Biochemist: The target is the RNA-binding protein Hfq: MKATYNIQDYFLNQLRKDSVPTTVFLISGYQLRGLIKSFDNFTVILESEGKQQLIYKHAISTFAPARNVTLYEQETETEEVTR

The starting antibody Fv, numbered sequentially along each chain, is: VH: EVQLQESGPSLVKPSQTLSLTCSVTGDSISSGLWSWIRKFPGNKLEYMGYIPNEIFKNYHPSLKSRISITRDTSKNQYYLQLNSVTTEDTATYYCASNVGDVWGAGTTVTVSS VL: DIVLTQSPATLSVTPGDSVSLSCRASQSVFLFFHWYQQKSHESPRLLIKYKNELVSGIPSRFSGSGSGTDFTLSINSVETEDFGMYFCQQTMHNPFTFGGGTKLEIK

The predicted pose of the binder on its target:
Amino acid sequence: MKATYNIQDYFLNQLRKDSVPTTVFLISGYQLRGLIKSFDNFTVILESEGKQQLIYKHAISTFAPARNVTLYEQETETEEVTR
Amino acid sequence: EVQLQESGPSLVKPSQTLSLTCSVTGDSISSGLWSWIRKFPGNKLEYMGYIPNEIFKNYHPSLKSRISITRDTSKNQYYLQLNSVTTEDTATYYCASNVGDVWGAGTTVTVSS
Amino acid sequence: DIVLTQSPATLSVTPGDSVSLSCRASQSVFLFFHWYQQKSHESPRLLIKYKNELVSGIPSRFSGSGSGTDFTLSINSVETEDFGMYFCQQTMHNPFTFGGGTKLEIK
Repeated sequence: MKATYNIQDYFLNQLRKDSVPTTVFLISGYQLRGLIKSFDNFTVILESEGKQQLIYKHAISTFAPARNVTLYEQETETEEVTR
Repeated sequence: EVQLQESGPSLVKPSQTLSLTCSVTGDSISSGLWSWIRKFPGNKLEYMGYIPNEIFKNYHPSLKSRISITRDTSKNQYYLQLNSVTTEDTATYYCASNVGDVWGAGTTVTVSS
Repeated sequence: DIVLTQSPATLSVTPGDSVSLSCRASQSVFLFFHWYQQKSHESPRLLIKYKNELVSGIPSRFSGSGSGTDFTLSINSVETEDFGMYFCQQTMHNPFTFGGGTKLEIK
């Protein structure tokens, strides 16, 4: 079974797991700042000091995290063949 | 490493337009956040604005009517234009990557008759 | 606009002393708070980002702490190269703003 790499899900999950301070740029030009708490296929929950906002993904232009996300973790599996 | 350097006139007359260039090496300005910040006499810092991409312009509200920040990706340079300057615009001007991660050396601009 | 009030305006110390610089925000800035150092004839240098994250290359004697409106930069055992201006900055609310600075000087 091949694992399908979804860069969006991987990226968002890393921001969520590591509580990375993030700026969300909306296509309207508005900017929201906080921590990614949750997401699904259509939405992202952003939280700042206990206050949550549900943001529809189609309204989002860019995520700007405070720290880079490492995008290479899915590349580390190595299979050793022994005879 | 990213390096930034400001260039432009050191003296500008009141009512004229101040134009500064930031030359960037070690990274491409086609993406990312690129800022202008100024320091007034008396050690007051003001965040003038930044450009994250072609859609967003984030300017200080008091400057919004007379400021423009633009980029030229072919030269790897971005620019500050400040119209209708007064002596109150006398400051050291810095360009900076992101919202302040790496700063240029700064260029002092005096607005005087 | 968010006002950042730094105190004290000037702090005179002997090398080897430990010090704390204070910055108070007029409303919460959550984690979007940063500290800069500017020595004479130099550009500002980022020391601490996002309240308490030490920037790579900055000595470990620097540390940051805070609670959304009240932030502290601590320097354990001040060295002679640490004298200069220190500025706080918030990037939670537009426009981004800086504090008025604290001058750290030799006693």

Structural biologist: Every structure and binding change here is a computational prediction, not an observation.

Biochemist: The first variant pairs H:P52V in the heavy chain with L:F32R in the light. H:P52 rests on the target's F25, and L:F32 covers P21, T22, R33 and G34. How is binding affected?

Structural biologist: Negatively, by a large predicted margin, and no reliable pose emerges. Unprefixed residues are Hfq's, and putting an arginine beside its R33 could cause repulsion, though either mutation may be responsible. The starting design remains the incumbent, our best so far.

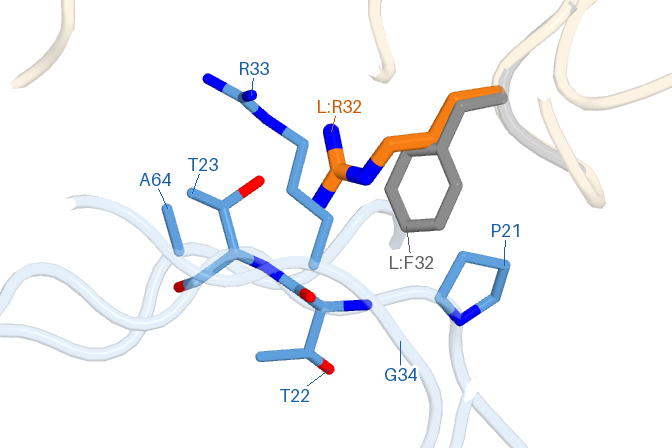
L:F32R laid onto the earlier pose near P21, T22, R33 and G34, with the old side chain gray, the new one orange and target residues blue. Dashes in these pictures mark polar contacts in a single prediction; only those that persist from model to model count as bonds in the text.

Biochemist: Next come H:Y50D and L:F30V. The tyrosine lies against F25 and hydrogen-bonds to Q31, while the phenylalanine spans G34, L35, S48 and E49. Would they leave binding unaffected?

Structural biologist: No, predicted binding drops steeply, and the antibody can't be placed with confidence. Both mutations replace a broad ring with something short, probably sacrificing packing, but their effects can't be separated.

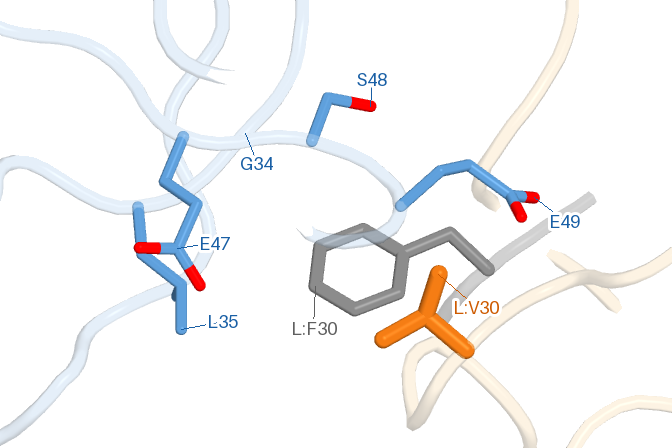
L:F30V beside G34, L35, S48 and E49.

Biochemist: H:F56, in CDR-H2, contacts F25, L26, G29 and S61. Which direction does binding move with H:F56K?

Structural biologist: Downward, in the model. The lysine finds no lasting partner, and although H:I55 picks up G29, L:F32 loses T22. A flexible, charged chain seems a poor substitute for a flat ring on these uncharged strand residues.

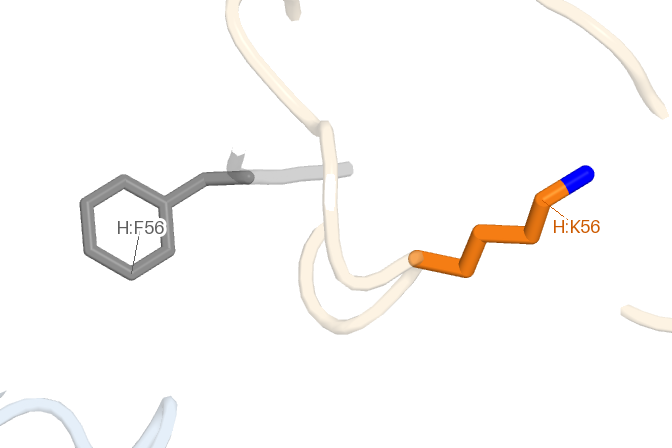
H:F56K with the old binder laid onto the new pose and no target residue close enough to draw.

Biochemist: Take L:F30Y with L:Y50I. L:F30 covers G34, L35, S48 and E49, and L:Y50, in CDR-L2, meets P21 and A66. Is this a worse binder than the incumbent?

Structural biologist: Yes, it's predicted to bind worse. The isoleucine keeps both partners, but the new tyrosine holds only S48 and E49. Perhaps its hydroxyl shifts the ring away from G34 and L35, though the isoleucine could also contribute to the decline.

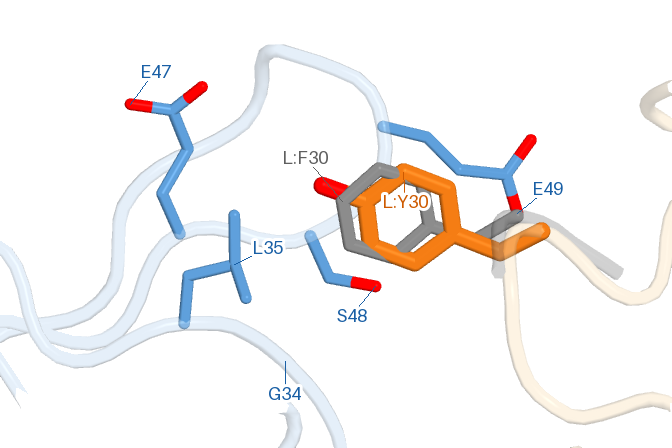
L:F30Y with G34, L35, S48 and E49.

Biochemist: How is binding affected by H:P52F alone, where the proline touches just F25?

Structural biologist: Positively, according to the prediction, so this becomes the incumbent. The phenylalanine keeps F25 and reaches T62, although L:F32 loses T22. The larger ring probably covers strand surface that proline leaves exposed.

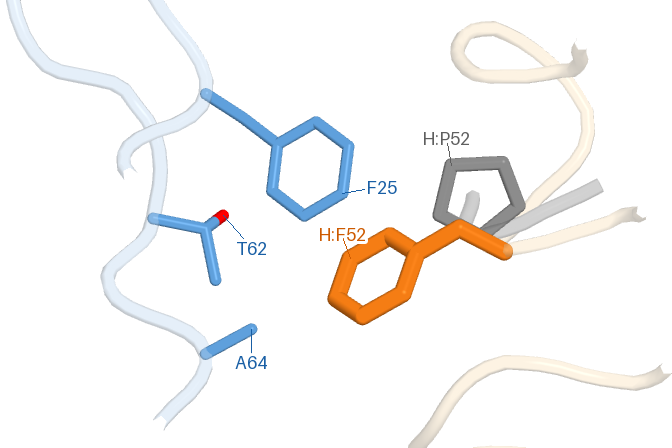
H:P52F with F25, T62 and A64.

Biochemist: H:L33, in CDR-H1, now only grazes F25. Is it true that H:L33V would leave binding unaffected?

Structural biologist: Yes, the computed binding is essentially unchanged. Valine makes no persistent contact, but there was apparently little to lose. The incumbent keeps its leucine.

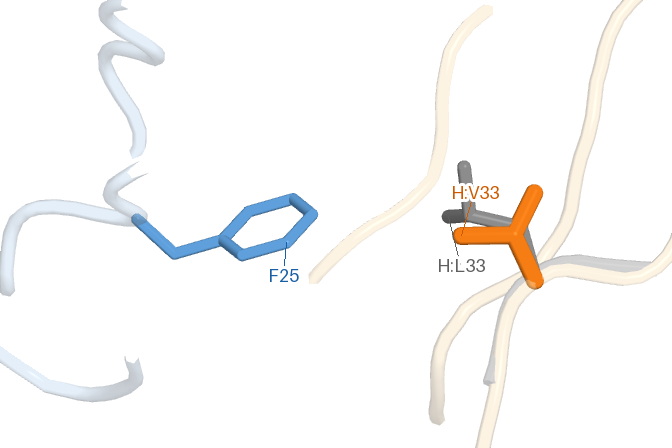
H:L33V near F25.

Biochemist: Now L:F32Y, L:Y50V and L:F96S together. L:F32 sits on P21, R33 and G34, L:Y50 on P21 and A66, and L:F96 against R33. Which way does binding move?

Structural biologist: Sharply downward in the prediction, with no dependable pose. Aromatic faces suit both proline rings and arginine side chains, so removing rings beside P21 and R33 could be costly. So could the added hydroxyl at L:32; this variant can't distinguish them.

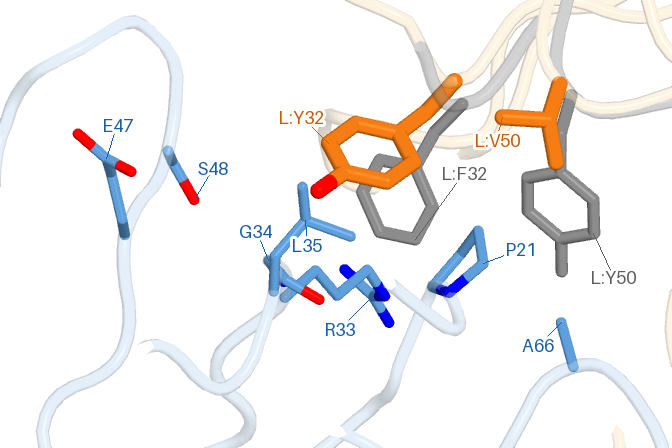
L:F32Y and L:Y50V laid onto the earlier pose near P21, R33, G34 and A66.

Biochemist: L:S28, in CDR-L1, hydrogen-bonds to E49 in a target loop. Is the antibody a worse binder after L:S28R?

Structural biologist: Yes, the model has it binding worse. Yet the arginine lies along E49 and forms a salt bridge, and L:F30 adds a backbone hydrogen bond to the same residue. The contacts don't explain the decline, though burying charges and immobilizing a long side chain can cost more than a salt bridge returns.

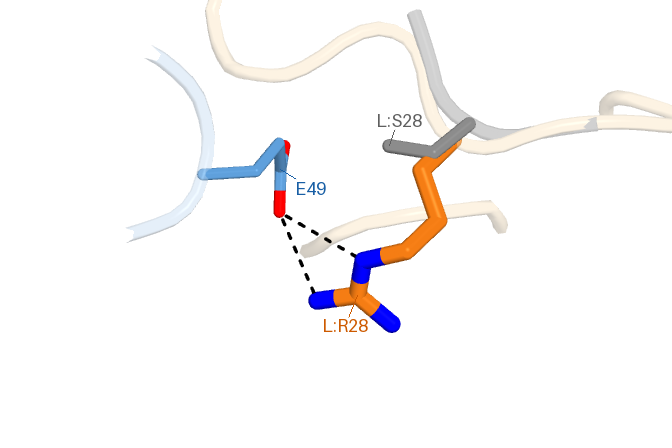
L:S28R beside E49.

Biochemist: What about L:E53W with L:T91S? The glutamate forms a salt bridge with R67, and the threonine now just brushes R33. How is binding affected?

Structural biologist: Favorably, in the prediction, and both mutations enter the incumbent. Tryptophan spreads over the loop residues P21, A66 and R67, the serine still just brushes R33, and L:N94 loses its hydrogen bond to R33. Broad packing plausibly outweighs the lost salt bridge, but neither mutation is tested alone.

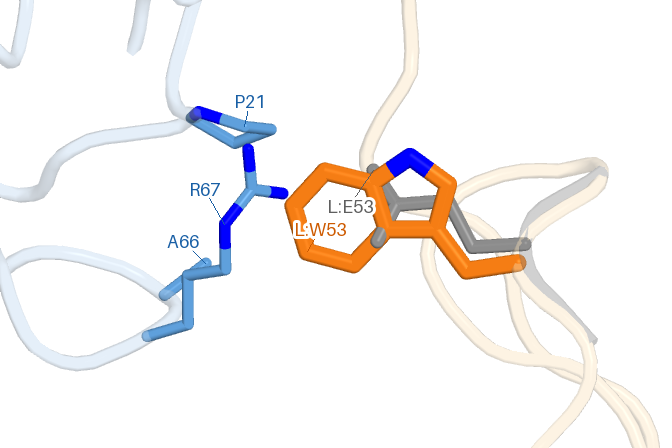
L:E53W with P21, A66 and R67.

Biochemist: In CDR-L3, L:H93 hydrogen-bonds to E49, and L:N94 lightly touches Q31 and R33. Would L:H93K with L:N94L leave binding unaffected?

Structural biologist: Yes, predicted binding is about level, so the incumbent stands. The lysine has no stable contact, and the leucine only skims Q31. Meanwhile L:L31 gains P21 and L:S91 makes a backbone hydrogen bond to R33, which may offset the loss at E49.

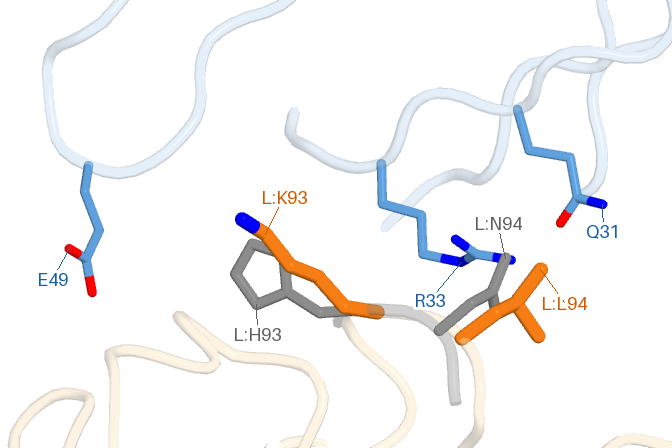
L:H93K and L:N94L near Q31, R33 and E49.

Biochemist: None of H:E54, H:V99 and L:P95 is in steady contact with Hfq. Which direction does binding move with H:E54D, H:V99I and L:P95T?

Structural biologist: Upward, as computed, and all three are carried forward. The new residues don't engage the target either, but L:S91 gains a backbone hydrogen bond to R33, and L:N94 hydrogen-bonds to Q31 and R33. Replacing the neighboring proline might let CDR-L3 settle differently, although no single mutation can claim the gain.

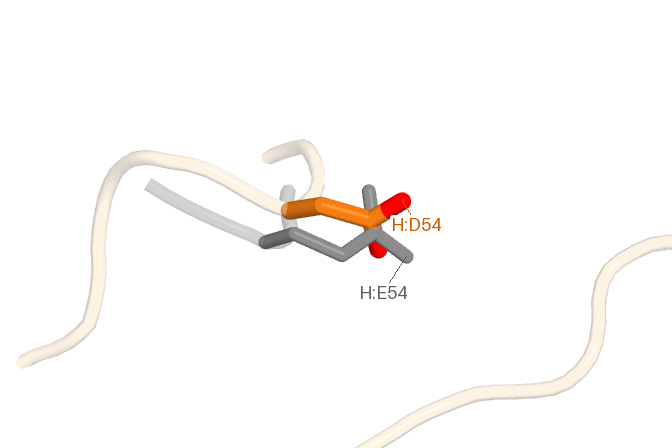
H:E54D, with no target residue near enough to draw.

Biochemist: H:F56 lies over F25, G29 and S61, and L:L31 leans on the target's L35. Do H:F56L and L:L31Y make a worse binder?

Structural biologist: Yes, far worse by prediction, with no trustworthy pose. Leucine may not replace the flat ring, which would fit the earlier lysine result, or tyrosine may crowd L35. Both could be true.

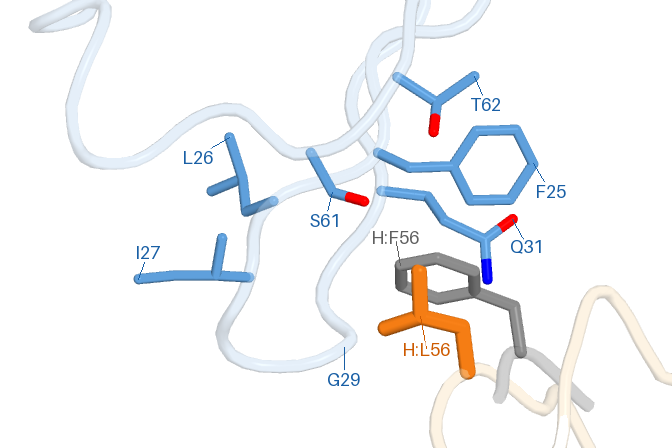
H:F56L near F25, L26, G29 and S61.

Biochemist: How is binding affected by L:F32S alone? That CDR-L1 ring contacts P21, R33 and G34.

Structural biologist: Very negatively, the model says. Serine no longer holds the target, L:F30 loses G34, and L:N94 loses its bond to Q31. Glycine has no side chain, so a ring can lie close against the strand at G34. This phenylalanine appears to anchor there and steady the surrounding contacts.

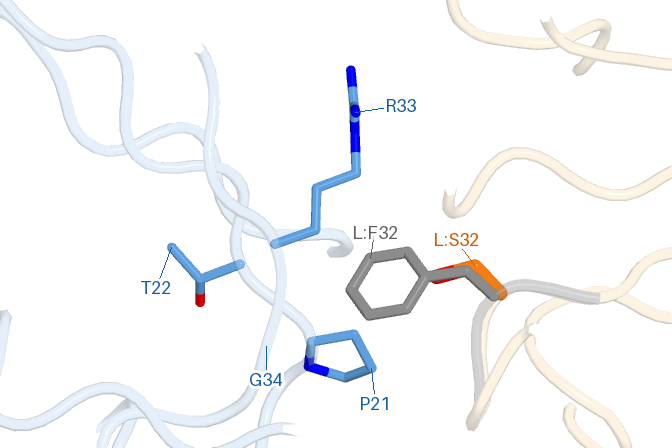
L:F32S with P21, T22, R33 and G34.

Biochemist: Consider L:S28A, L:F32Y and L:S91T. L:S28 now only skims E49, L:F32 has those same partners, and L:S91 bonds to R33 through the backbone. Is binding unaffected?

Structural biologist: No, it's expected to fall a long way. The tyrosine keeps the ring's contacts and adds hydrogen bonds to the backbone of T22 and G34, the alanine still skims E49, and L:L31 gains P21. However, the threonine merely grazes R33, L:M92 stops packing against R33, L:F30 loses G34, and L:N94 loses its Q31 bond. Extra bulk at L:32 or L:91 may displace the neighbors, but the cause isn't isolated.

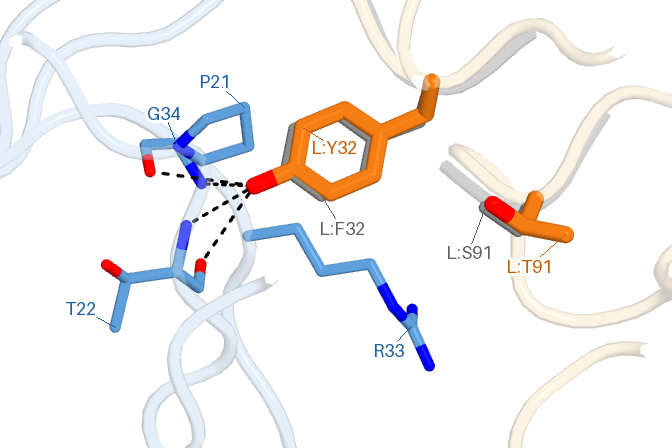
L:F32Y and L:S91T with P21, T22, R33 and G34.

Biochemist: H:F52 now covers F25, T62 and A64, while L:H93 has only a glancing contact with R33. Where does binding go with H:F52N and L:H93T?

Structural biologist: Down, in the prediction. Asparagine scarcely reaches F25, and the threonine stays marginal at R33. H:Y50 picks up F25, but L:N94 loses its Q31 bond. Losing the ring is the likelier cause, given the earlier gain from H:P52F alone.

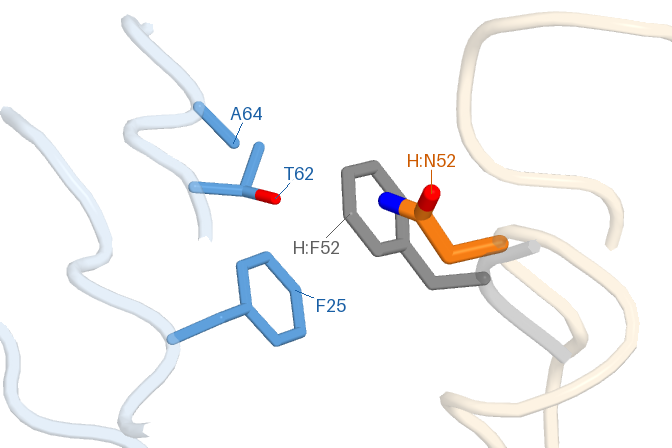
H:F52N near F25, T62 and A64.

Biochemist: H:I29, in CDR-H1, has no regular contact with Hfq. Is the antibody a worse binder after H:I29V?

Structural biologist: No, its modelled binding is about the same. Valine doesn't engage the target either, and the antibody presumably tolerates one less carbon here. The incumbent is retained.

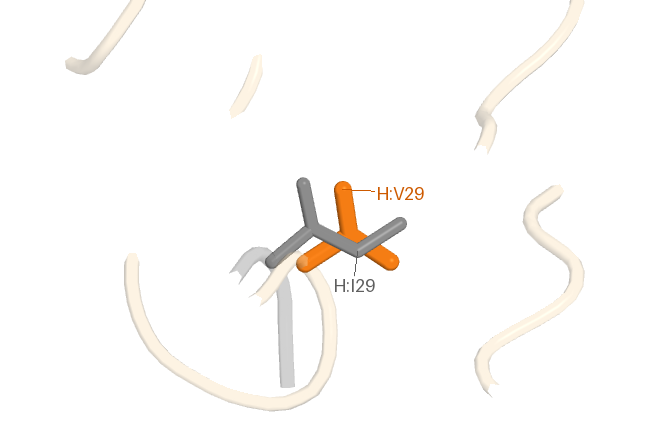
H:I29V, with no target residue within drawing range.

Biochemist: L:L31 contacts L35, and L:S91 makes its backbone hydrogen bond to R33. How is binding affected by L:L31Q with L:S91P?

Structural biologist: Negatively, with a large predicted loss and no convincing pose. Glutamine puts a polar group against a hydrophobic leucine, while proline restricts the backbone and could distort CDR-L3 beside R33. Either might be enough.

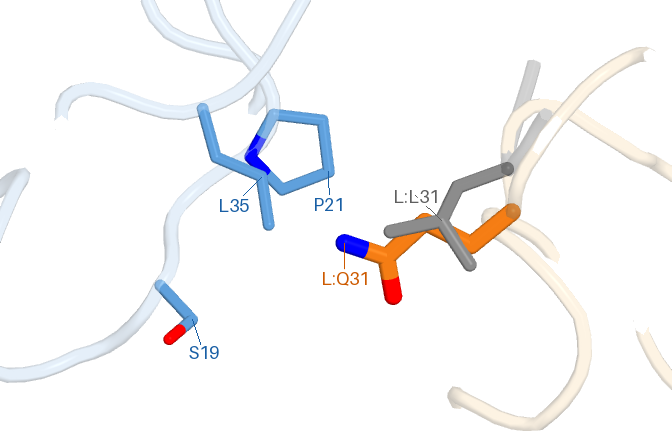
L:L31Q near S19, P21 and L35.

Biochemist: Take H:F52P with L:M92Q. H:F52 covers F25, T62 and A64, and L:M92 both lies against R33 and bonds to it through the backbone. Would these leave binding unaffected?

Structural biologist: No, computed binding drops heavily. Proline keeps only F25, and glutamine trades R33 for a hydrogen bond to S48. H:L33 and H:Y50 pick up F25, but L:F30 loses G34 and L:N94 its Q31 bond. The reversion presumably undoes the earlier gain, and releasing R33 probably adds to the damage.

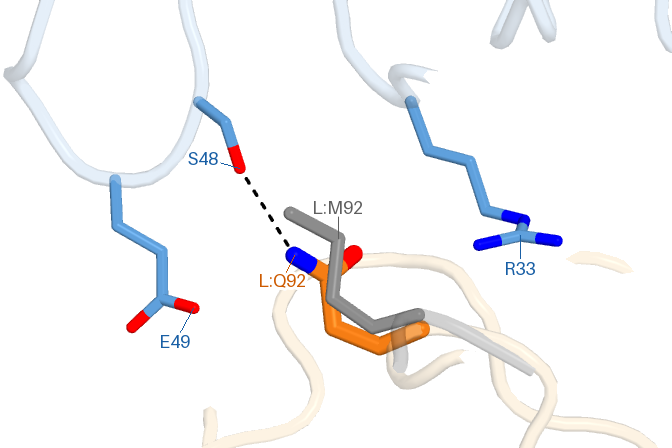
L:M92Q with R33, S48 and E49.

Biochemist: Which design comes out best overall?

Structural biologist: The one carrying H:P52F, H:E54D, H:V99I, L:E53W, L:T91S and L:P95T. It's predicted to bind far better than the start, with a confidently modelled interface.

Its sequence is: VH: EVQLQESGPSLVKPSQTLSLTCSVTGDSISSGLWSWIRKFPGNKLEYMGYIFNDIFKNYHPSLKSRISITRDTSKNQYYLQLNSVTTEDTATYYCASNIGDVWGAGTTVTVSS VL: DIVLTQSPATLSVTPGDSVSLSCRASQSVFLFFHWYQQKSHESPRLLIKYKNWLVSGIPSRFSGSGSGTDFTLSINSVETEDFGMYFCQQSMHNTFTFGGGTKLEIK

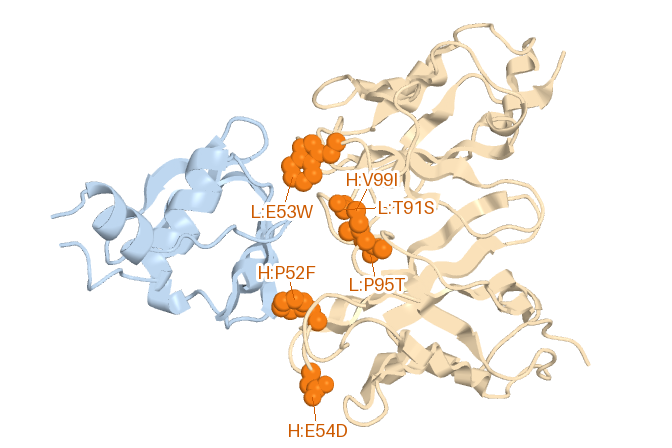
The whole final complex, with Hfq pale blue, the antibody pale orange and the side chains that differ from the start as orange spheres.

Biochemist: So what does Hfq want from a binder?

Structural biologist: The predictions favor aromatic rings laid across its strands and nearby loops. Single mutations support phenylalanine at H:52, over F25, T62 and A64; at H:56, over F25, G29 and S61; and at L:32, over P21, R33 and G34. With support only from combined mutations, they also favor L:F30 and L:L31 as hydrophobic cover for L35, and L:W53 beside L:Y50 on the P21 and A66 patch, with the tryptophan reaching R67.

The favored polar contacts center on Q31 and R33. H:Y50 hydrogen-bonds to Q31, L:N94 to both, and L:S91 and L:M92 make backbone bonds to R33, while L:M92 and L:F96 lie against it. Residues outside the interface may help arrange these bonds.

The predictions argue against small, polar or charged replacements for the central phenylalanines. Even tyrosine at L:30 or L:32 appears only in variants predicted to bind worse. Nor do they reward charge pairing for its own sake: a new salt bridge to E49 accompanies a predicted loss, while the one to R67 is given up in a variant predicted to bind better.